# Reading a minibinder interface on a DUF7832 protein

The target is a DUF7832 domain-containing protein from Flammeovirga: MYKVKDSNSKIIDNAKDYFGVNFPDDQPLDQAYLHIGIFIGWAIEKDFLDEEFNDEFFSLFIRFKNRDITSIILAETLDGVVEIDFFNTKAQDFVRNYYSSGEYVHDYKNILGKSLDSIFHVEDSWKNYDTMKAIIEKKYMLWLKS

The starting design is an 82-residue minibinder: MSDAEIKNIRKMIEFLIKHAFHDPEDQARLEELAERLKNGDPEAIRELLEILRAARSSRRGLSRDARDVISFAISQLEELAQ

Predicted structure:
């Protein structure tokens, strides 16, 4: 996957980085967006997003909270990237500690992907969202105590 | 080598049909070319390159995401054509 090398060092994940010959043959590329949408979805519900970002995408985020769009659609509408600047200052250190470290994707694999051939086989369902949201919240609460 | 790469390119074309090409005639053409790509049809490769290059340079309303995927697909098709 081509990644722009310019000054955008704030990107911490990009769905398109998973587009390659190692992506599972039996899954659509849309599946690379799911873990991204779930994390951003948690941040939406916690009011952990940057104020200007939240204002820009207000209607999209309301639709997600109402469950009118899925986690994949949320991530696709945001161009499949996670940037540290999406998050407000309250959350940024947690996002660096948990997401940028690789711990989030590791937990995603172990919680939702454990019995599956890959994380890209995880179903885009509200059950999976609620499950993973609870794990992210637990990790946030533990991080606050550390 | 080329079998795994052809499958990957076809997945990118399917993604683009869903997210970037909304005209039914464009969608049908891309579907036909993706099918011919299964057999390594060099004319399908050339026609795909032509369509994708034109879309990258001239289409309004393409998301940044769609432009990135088009560029990746072009790169993979160029490699396959060698």
């Amino acid at each position: 996957m081509y990644k722009v090398k310019d000054s955008n060092s704030k990107i911490i994940d990009n769905a398109k980085d998973y587009f390659g010959v190692n992506f599972p043959d039996d899954q659509p590329l849309d599946q690379a967006y799911l873990h991204i949408g779930i994390f951003i979805g948690w941040a939406i519900e916690k009011d952990f997003l940057d104020e200007e970002f939240n204002d820009e995408f207000f209607s999209l985020f309301i639709r997600f909270k109402n469950r009118d769009i899925t986690s994949i659609i949320l991530a696709e509408t945001l161009d499949g990237v996670v940037e540290i600047d999406f998050f407000n200052t309250k959350a940024q250190d947690f996002v660096r500690n948990y997401y940028s470290s690789g711990e989030y994707v590791h937990d995603y694999k172990n919680i939702l992907g454990k019995s599956l051939d890959s994380i890209f086989h995880v179903e885009d369902s509200w059950k999976n969202y609620d499950t993973m949201k609870a794990i992210i919240e637990k990790k946030y609460m533990l991080w606050l105590k550390s | 080598m080329s079998d795994a790469e052809i499958k990957n390119i076809r997945k990118m074309i399917e993604f683009l049909i869903k997210h970037a090409f909304h005209d039914p005639e464009d969608q049908a053409r891309l579907e036909e070319l993706a099918e011919r790509l299964k057999n390594g049809d060099p004319e399908a490769i050339r026609e795909l390159l032509e369509i994708l290059r034109a879309a990258r340079s001239s289409r309004r309303g393409l998301s940044r995401d769609a432009r990135d995927v088009i560029s990746f697909a072009i790169s993979q098709l160029e490699e396959l054509a060698q």

The site on the target combines hydrophobic and aromatic side chains (Phe19, Val21, Phe23, Leu29, Tyr33) with acidic ones (Asp25, Asp30, Glu76, Asp79) and the basic Lys16. The binder meets it with helices 1 and 4. All structures and outcomes here are computational predictions of that interface, not measurements.

Each design modifies the incumbent, the best design so far, and its substitutions carry forward only if it becomes the new incumbent. Residues belong to the binder unless marked as the target's.

## Helix 1 and the target's loops

The first design changes asparagine 8 to threonine and arginine 64 to tyrosine. Asn8 rests against target Gly20, and Arg64 against target Asp79. Predicted binding is far worse than the incumbent's. No reliable pose emerges, so the damage cannot be assigned to either substitution.

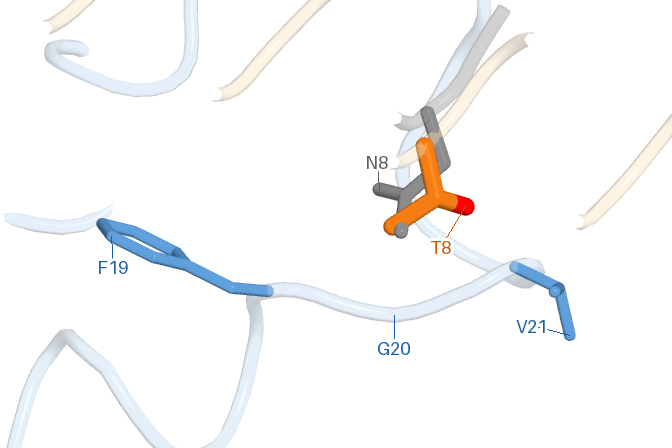
Asparagine 8 to threonine beside target Phe19, Gly20 and Val21, with the old side chain gray, the new one orange and the target blue. The close-ups each come from a single predicted structure, whose polar contacts are dashed; the discussion ignores those that don't recur across predictions.

Next come alanine 4 to methionine, lysine 11 to leucine and lysine 18 to asparagine. Ala4 touches target Val21, and Lys18 forms a salt bridge with target Asp30. Lys11 lies along target Phe23, Asp25 and Leu29, hydrogen-bonding to the target backbone at Asp25 and Gln27. Modelled binding drops sharply, and the binder's placement becomes uncertain. Leucine cannot supply lysine's hydrogen bonds, which may contribute.

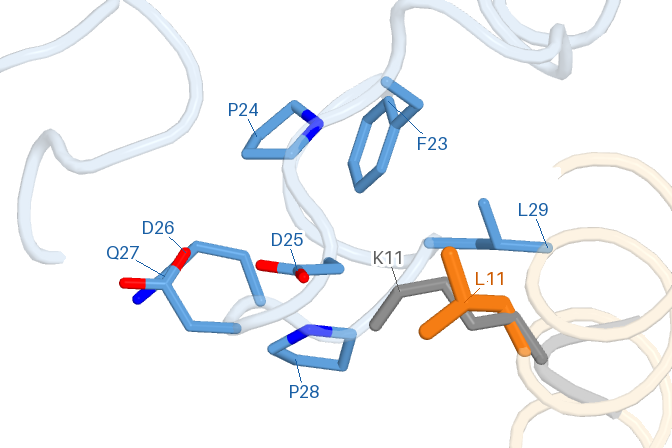
Lysine 11 to leucine beside target Phe23 through Leu29.

Another design combines alanine 4 to arginine, lysine 7 to arginine and histidine 19 to phenylalanine. Ala4 meets target Val21, Lys7 pairs with target Asp25, and His19 hydrogen-bonds to target Asp30 and Glu76. Computed affinity is much lower, with no dependable pose. One suspect is phenylalanine, which offers those acids no hydrogen bond.

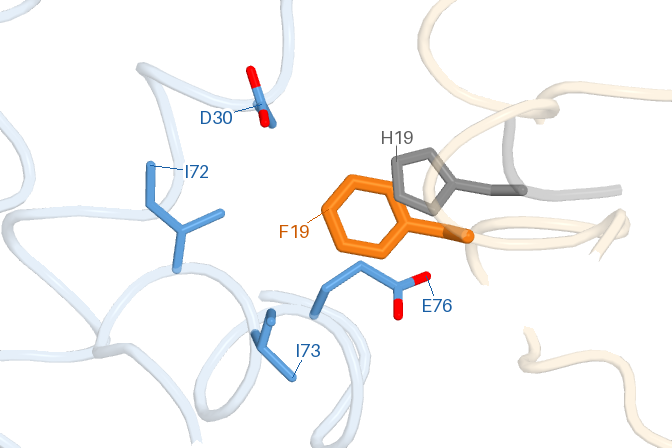
Histidine 19 to phenylalanine near target Asp30 and Glu76.

Asparagine 8 to glutamate and lysine 11 to alanine alter the residues facing target Gly20 and the loop around target Asp25. With this pair, expected affinity falls steeply, and the complex cannot be modelled with confidence. Removing a positive charge and adding a negative one plausibly suits this acidic site poorly.

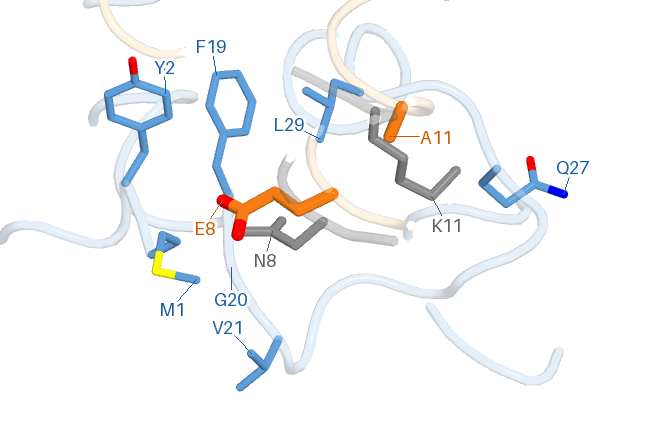
Lysine 11 to alanine and asparagine 8 to glutamate, with target Gly20, Gln27 and Leu29.

Phenylalanine 15 to histidine replaces a ring lying against target Leu29, Asp30 and Tyr33. This variant is predicted to be a stronger binder and becomes the incumbent. His15 keeps the packing with target Leu29 and Tyr33 and adds a hydrogen bond to target Asp30. A polar ring apparently fits better where a hydrophobic patch borders a carboxylate.

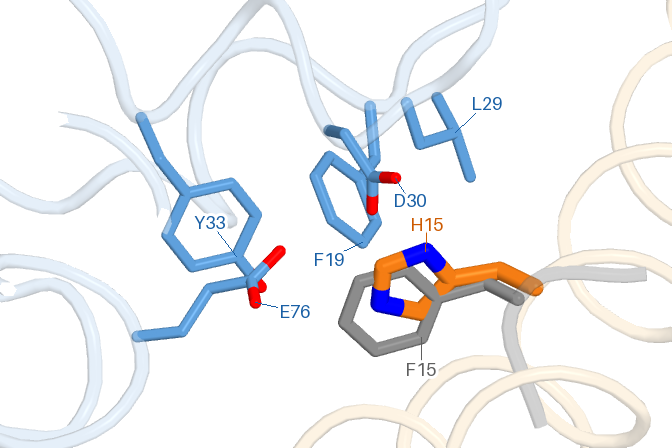
Phenylalanine 15 to histidine among target Leu29, Asp30 and Tyr33.

Consider glutamate 5 to glycine with lysine 7 to arginine. In the incumbent, Glu5 contacts target Val21, while Lys7 only grazes target Asp25. The pair hurts predicted binding, although Arg7 forms a salt bridge with that aspartate. Gly5 retains little contact, and glycine's flexibility may also destabilize the helix.

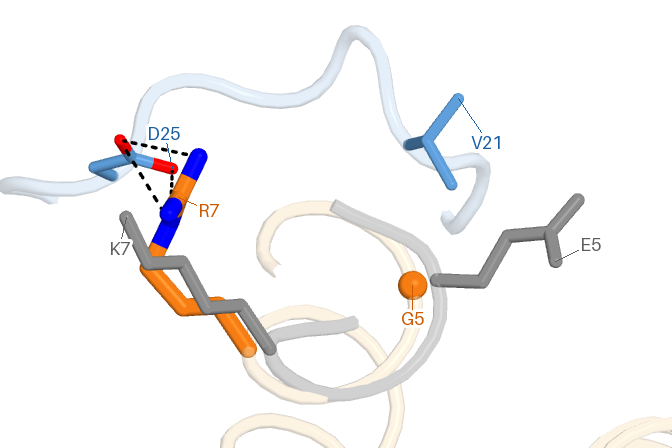
Lysine 7 to arginine and glutamate 5 to glycine, with target Val21 and Asp25.

## Along helix 4

Alanine 34 to serine accompanies phenylalanine 72 to methionine. Ala34, in helix 2, has no lasting target contact, while Phe72 leans on target Phe19. Computed binding is better than the incumbent's, and both substitutions carry forward. Met72 reaches target Lys16 as well as Phe19, although Asn8 loses a hydrogen bond to the target Phe19 backbone. Ser34 stays off the interface, so flexible methionine is the likelier contributor, but its effect is not isolated.

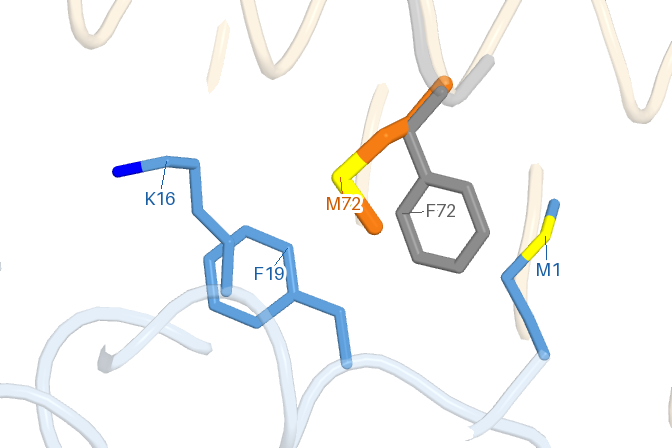
Phenylalanine 72 to methionine near target Met1, Lys16 and Phe19.

Arginine 64 to lysine changes a residue that now just brushes target Asp79. Predicted binding stays about level, and the incumbent remains. Lysine keeps the same charge and the same faint contact, which probably explains the similarity.

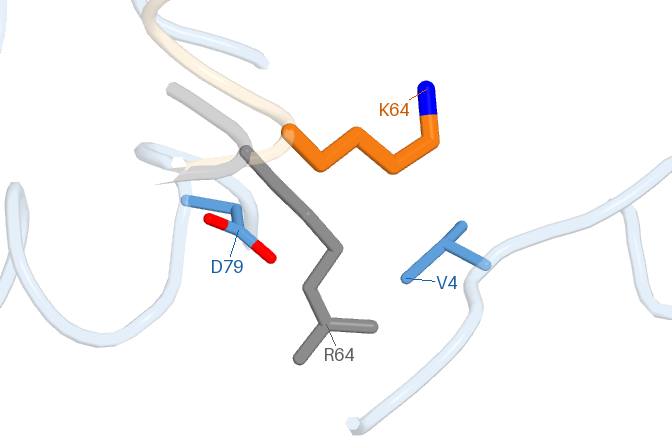
Arginine 64 to lysine near target Val4 and Asp79.

Serine 75 to leucine enlarges a side chain that scarcely reaches target Met1. Modelled affinity is similar, and the substitution is not kept. Leu75 finds no steady partner, so its added hydrophobic surface seems to go unused.

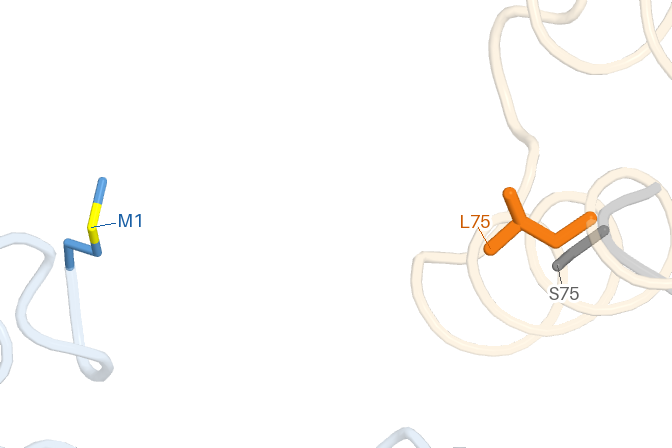
Serine 75 to leucine near target Met1.

## Around target Phe19 and Leu29

The next design changes lysine 11 to tyrosine and valine 69 to tyrosine. Lys11 bonds to the backbone of target Asp25 and Gln27, and Val69 sits against target Lys16 and Phe19. With these substitutions, predicted affinity falls a long way, leaving no trustworthy pose. Lost hydrogen bonds or crowding by either ring could be responsible.

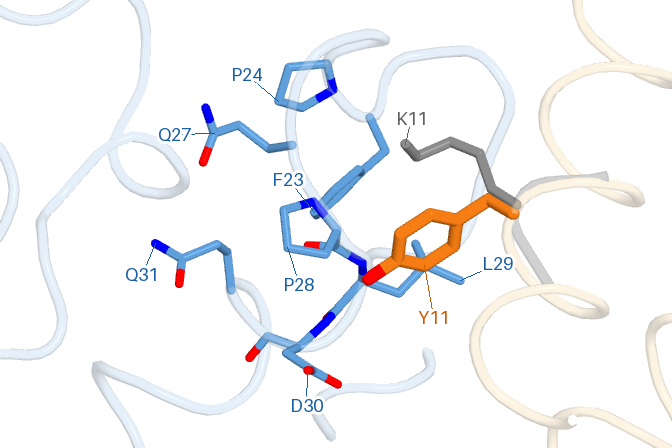
Lysine 11 to tyrosine, overlaid on the incumbent's pose, with target Phe23, Gln27 and Leu29.

Lysine 7 to glutamine, methionine 12 to arginine and histidine 19 to methionine arrive together. Lys7 pairs with target Asp25, Met12 covers target Phe19 and Leu29, and His19 bonds to target Asp30 and Glu76. The variant is expected to bind more weakly. Arg12 hydrogen-bonds to the target Phe19 backbone but gives up methionine's packing, Gln7 disengages, and Met19 merely skims target Tyr33. These losses probably outweigh the gain.

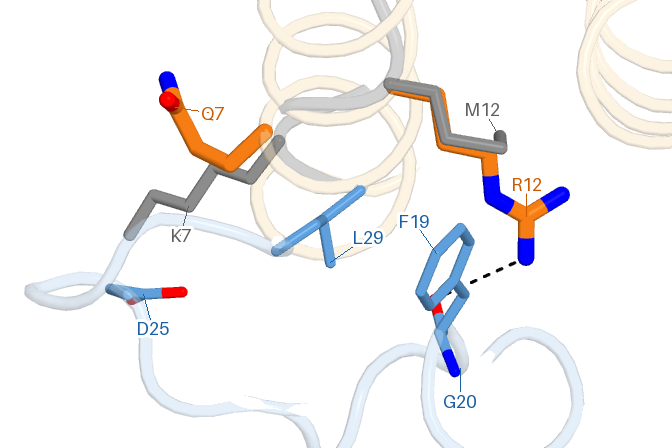
Methionine 12 to arginine and lysine 7 to glutamine, with target Phe19, Asp25 and Leu29.

Now take glutamate 5 to isoleucine, methionine 12 to lysine and histidine 15 to lysine. Glu5 grazes target Val21, Met12 contacts target Phe19 and Leu29, and His15 engages target Leu29, Asp30 and Tyr33. The combination hardly changes computed binding and is set aside. Lys12 keeps the packing and bonds to the target Phe19 backbone, while Lys15 forms salt bridges with target Asp30 and Glu76. Packing lost at Asn8, Asp65 and Val69 may offset these additions.

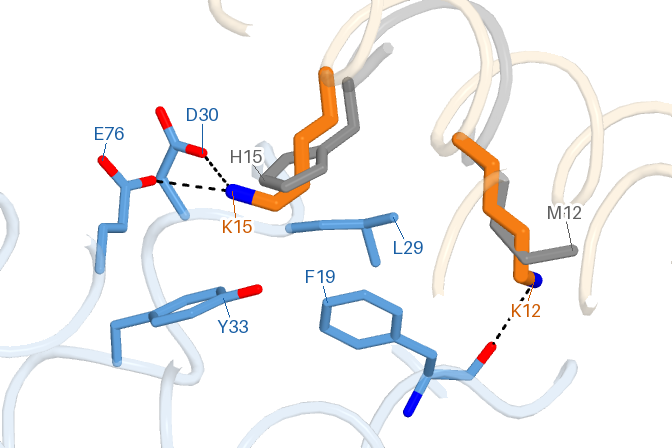
Histidine 15 to lysine and methionine 12 to lysine, with target Phe19, Asp30 and Glu76.

## Around target Lys16 and Asp79

Aspartate 68 to tyrosine replaces a residue resting on target Lys16. Predicted binding is worse than the incumbent's. Tyr68 touches the same lysine, so the contacts alone do not explain the result. Losing a negative charge beside a positive one is a reasonable guess.

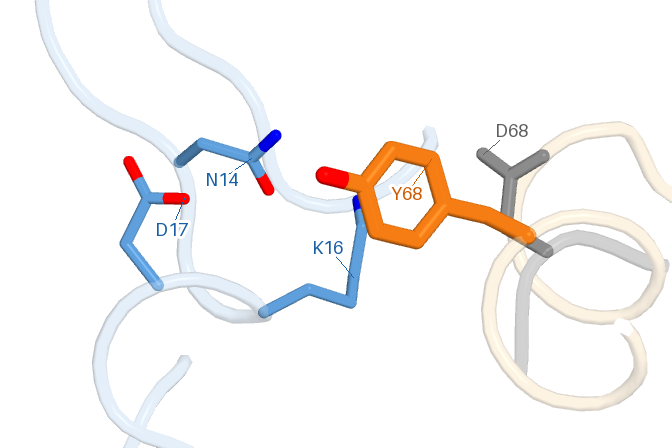
Aspartate 68 to tyrosine beside target Asn14, Lys16 and Asp17.

Lysine 11 to glutamine joins arginine 64 to methionine and aspartate 65 to asparagine. Lys11 holds the backbone of target Asp25 and Gln27, Arg64 brushes target Asp79, and Asp65 makes a salt bridge to target Lys16 and a hydrogen bond to target Tyr33. Modelled binding drops heavily. Yet Gln11 bonds to the backbone of target Pro24 and Gln27, Met64 contacts target Asp79, and Asn65 bonds to target Lys16, Tyr33 and Glu76. Neutral amides may be poor replacements for the charges at 11 and 65, even though Asp68 takes over the salt bridge.

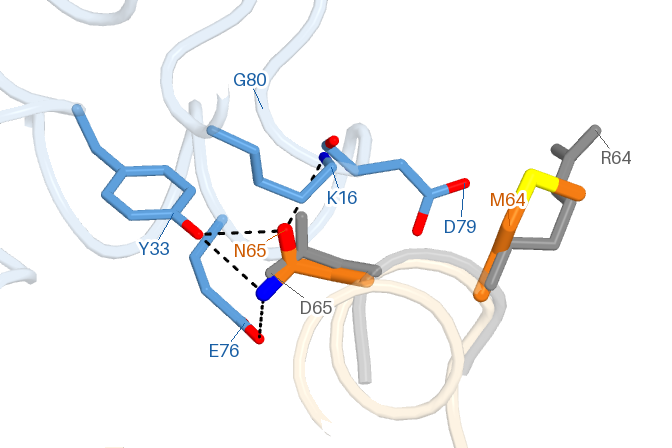
Aspartate 65 to asparagine and arginine 64 to methionine, with target Lys16, Tyr33 and Asp79.

Lysine 18 to proline is paired with serine 63 to isoleucine. Lys18 forms a salt bridge with target Asp30, and Ser63, in a loop, lightly touches target Asp79. Expected affinity is lower. Pro18 loses that bridge, Ile63 only grazes target Glu76, and Asp65 loses packing against target Lys16. Proline, lacking a backbone amide hydrogen, may also distort helix 1.

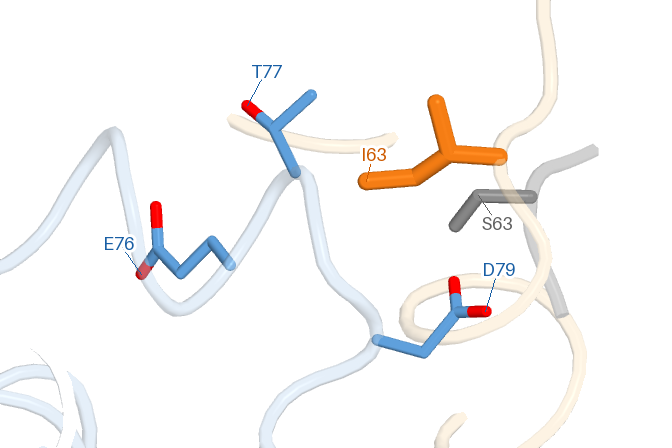
Serine 63 to isoleucine near target Glu76, Thr77 and Asp79.

## The centre and rim of the site

Another design changes isoleucine 9 to threonine, methionine 12 to lysine and arginine 64 to lysine. Ile9 has no steady target contact, Met12 lies against target Phe19 and Leu29, and Arg64 skims target Asp79. Predicted affinity rises, making this the incumbent. Lys12 preserves the packing, and both it and Asn8 gain hydrogen bonds to the target Phe19 backbone. Lysine's hydrocarbon stem and polar tip seem well suited here. Lys64 made little difference alone, but a contribution from Thr9, still off the interface, cannot be excluded.

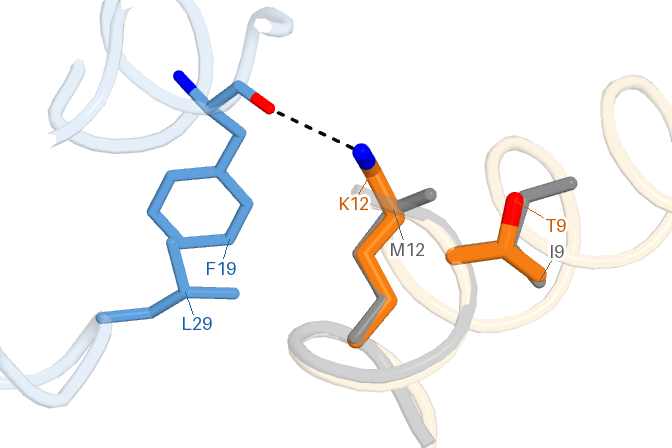
Methionine 12 to lysine and isoleucine 9 to threonine, with target Phe19 and Leu29.

Next are glutamate 5 to phenylalanine, histidine 19 to valine and serine 63 to valine. Glu5 and Ser63 graze target Val21 and Asp79 respectively, while His19 bonds to target Asp30 and Glu76. The variant is modelled as a weaker binder. Neither valine holds a target contact, His15 loses its packing with target Tyr33, and Asp65 loses a backbone hydrogen bond to target Asp79. Removing His19 is the likeliest cause, consistent with its earlier replacements.

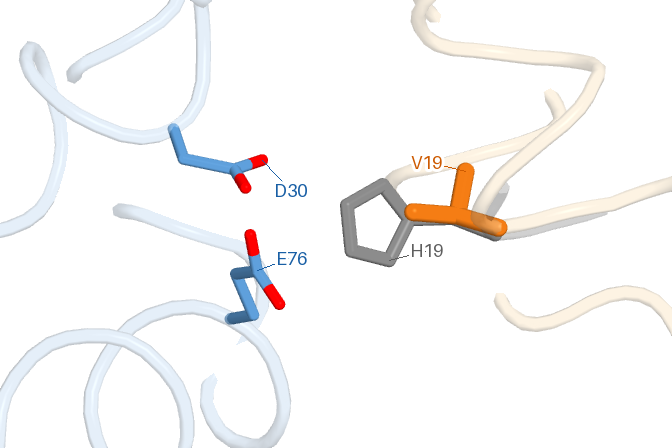
Histidine 19 to valine near target Asp30 and Glu76.

Consider alanine 4 to leucine, where alanine only just reaches target Val21. It leaves predicted binding essentially unchanged and is not retained. Leu4 does settle against that valine, suggesting that extra packing at this edge is worth little.

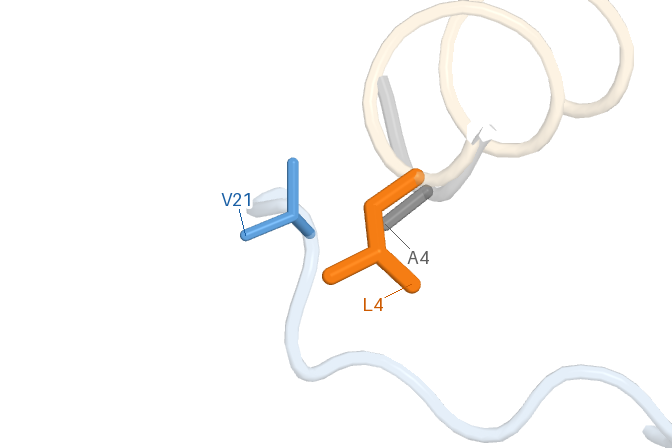
Alanine 4 to leucine beside target Val21.

Methionine 72 to alanine shortens the side chain spanning target Lys16 and Phe19. Computed binding is worse than the incumbent's. Ala72 reaches neither, and Lys12 also loses its packing against target Phe19. A long side chain at 72 probably supports the neighbouring contacts as well as its own.

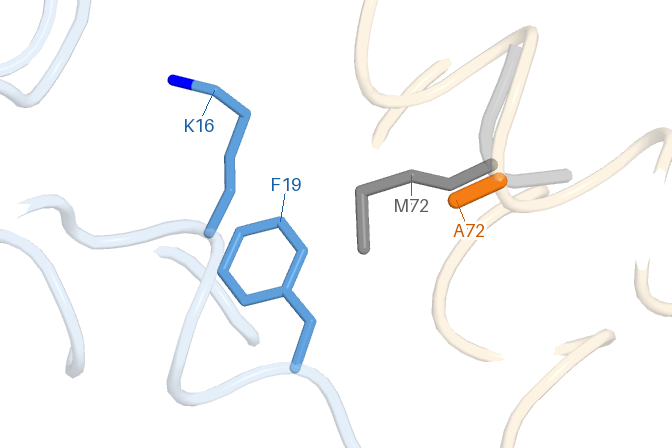
Methionine 72 to alanine near target Lys16 and Phe19.

## The whole interface

The best design carries Thr9, Lys12, His15, Ser34, Lys64 and Met72, and is predicted to bind far better than the starting design.

Its sequence is: MSDAEIKNTRKKIEHLIKHAFHDPEDQARLEELSERLKNGDPEAIRELLEILRAARSSRRGLSKDARDVISMAISQLEELAQ

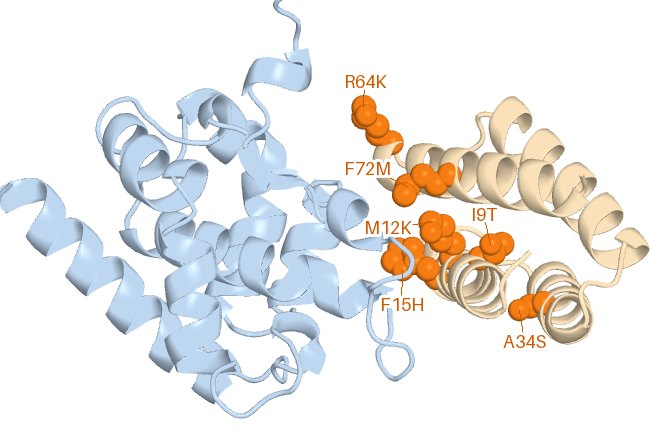
The final complex, with the target pale blue, the binder pale orange and the substituted side chains as orange spheres.

On helix 1, the predictions favor side chains that both pack and hydrogen-bond: lysines at 11 and 12 for the target's hydrophobic patch and exposed backbone, and histidine at 15 beside target Asp30. Asn8 adds backbone bonds, while Lys7, Lys18 and His19 meet the target's acids. On helix 4, they favor aspartates at 65 and 68 near target Lys16, with compact Val69 and long, flexible Met72 against target Lys16 and Phe19.

The predictions disfavor replacing Lys11, making position 19 nonpolar, neutralizing Asp65, or putting glycine or proline in helix 1, though all of this evidence comes from combined substitutions. Tyrosine at 68 and alanine at 72 each weaken predicted binding alone, and added hydrophobic bulk at 4 or 75 brings no clear benefit.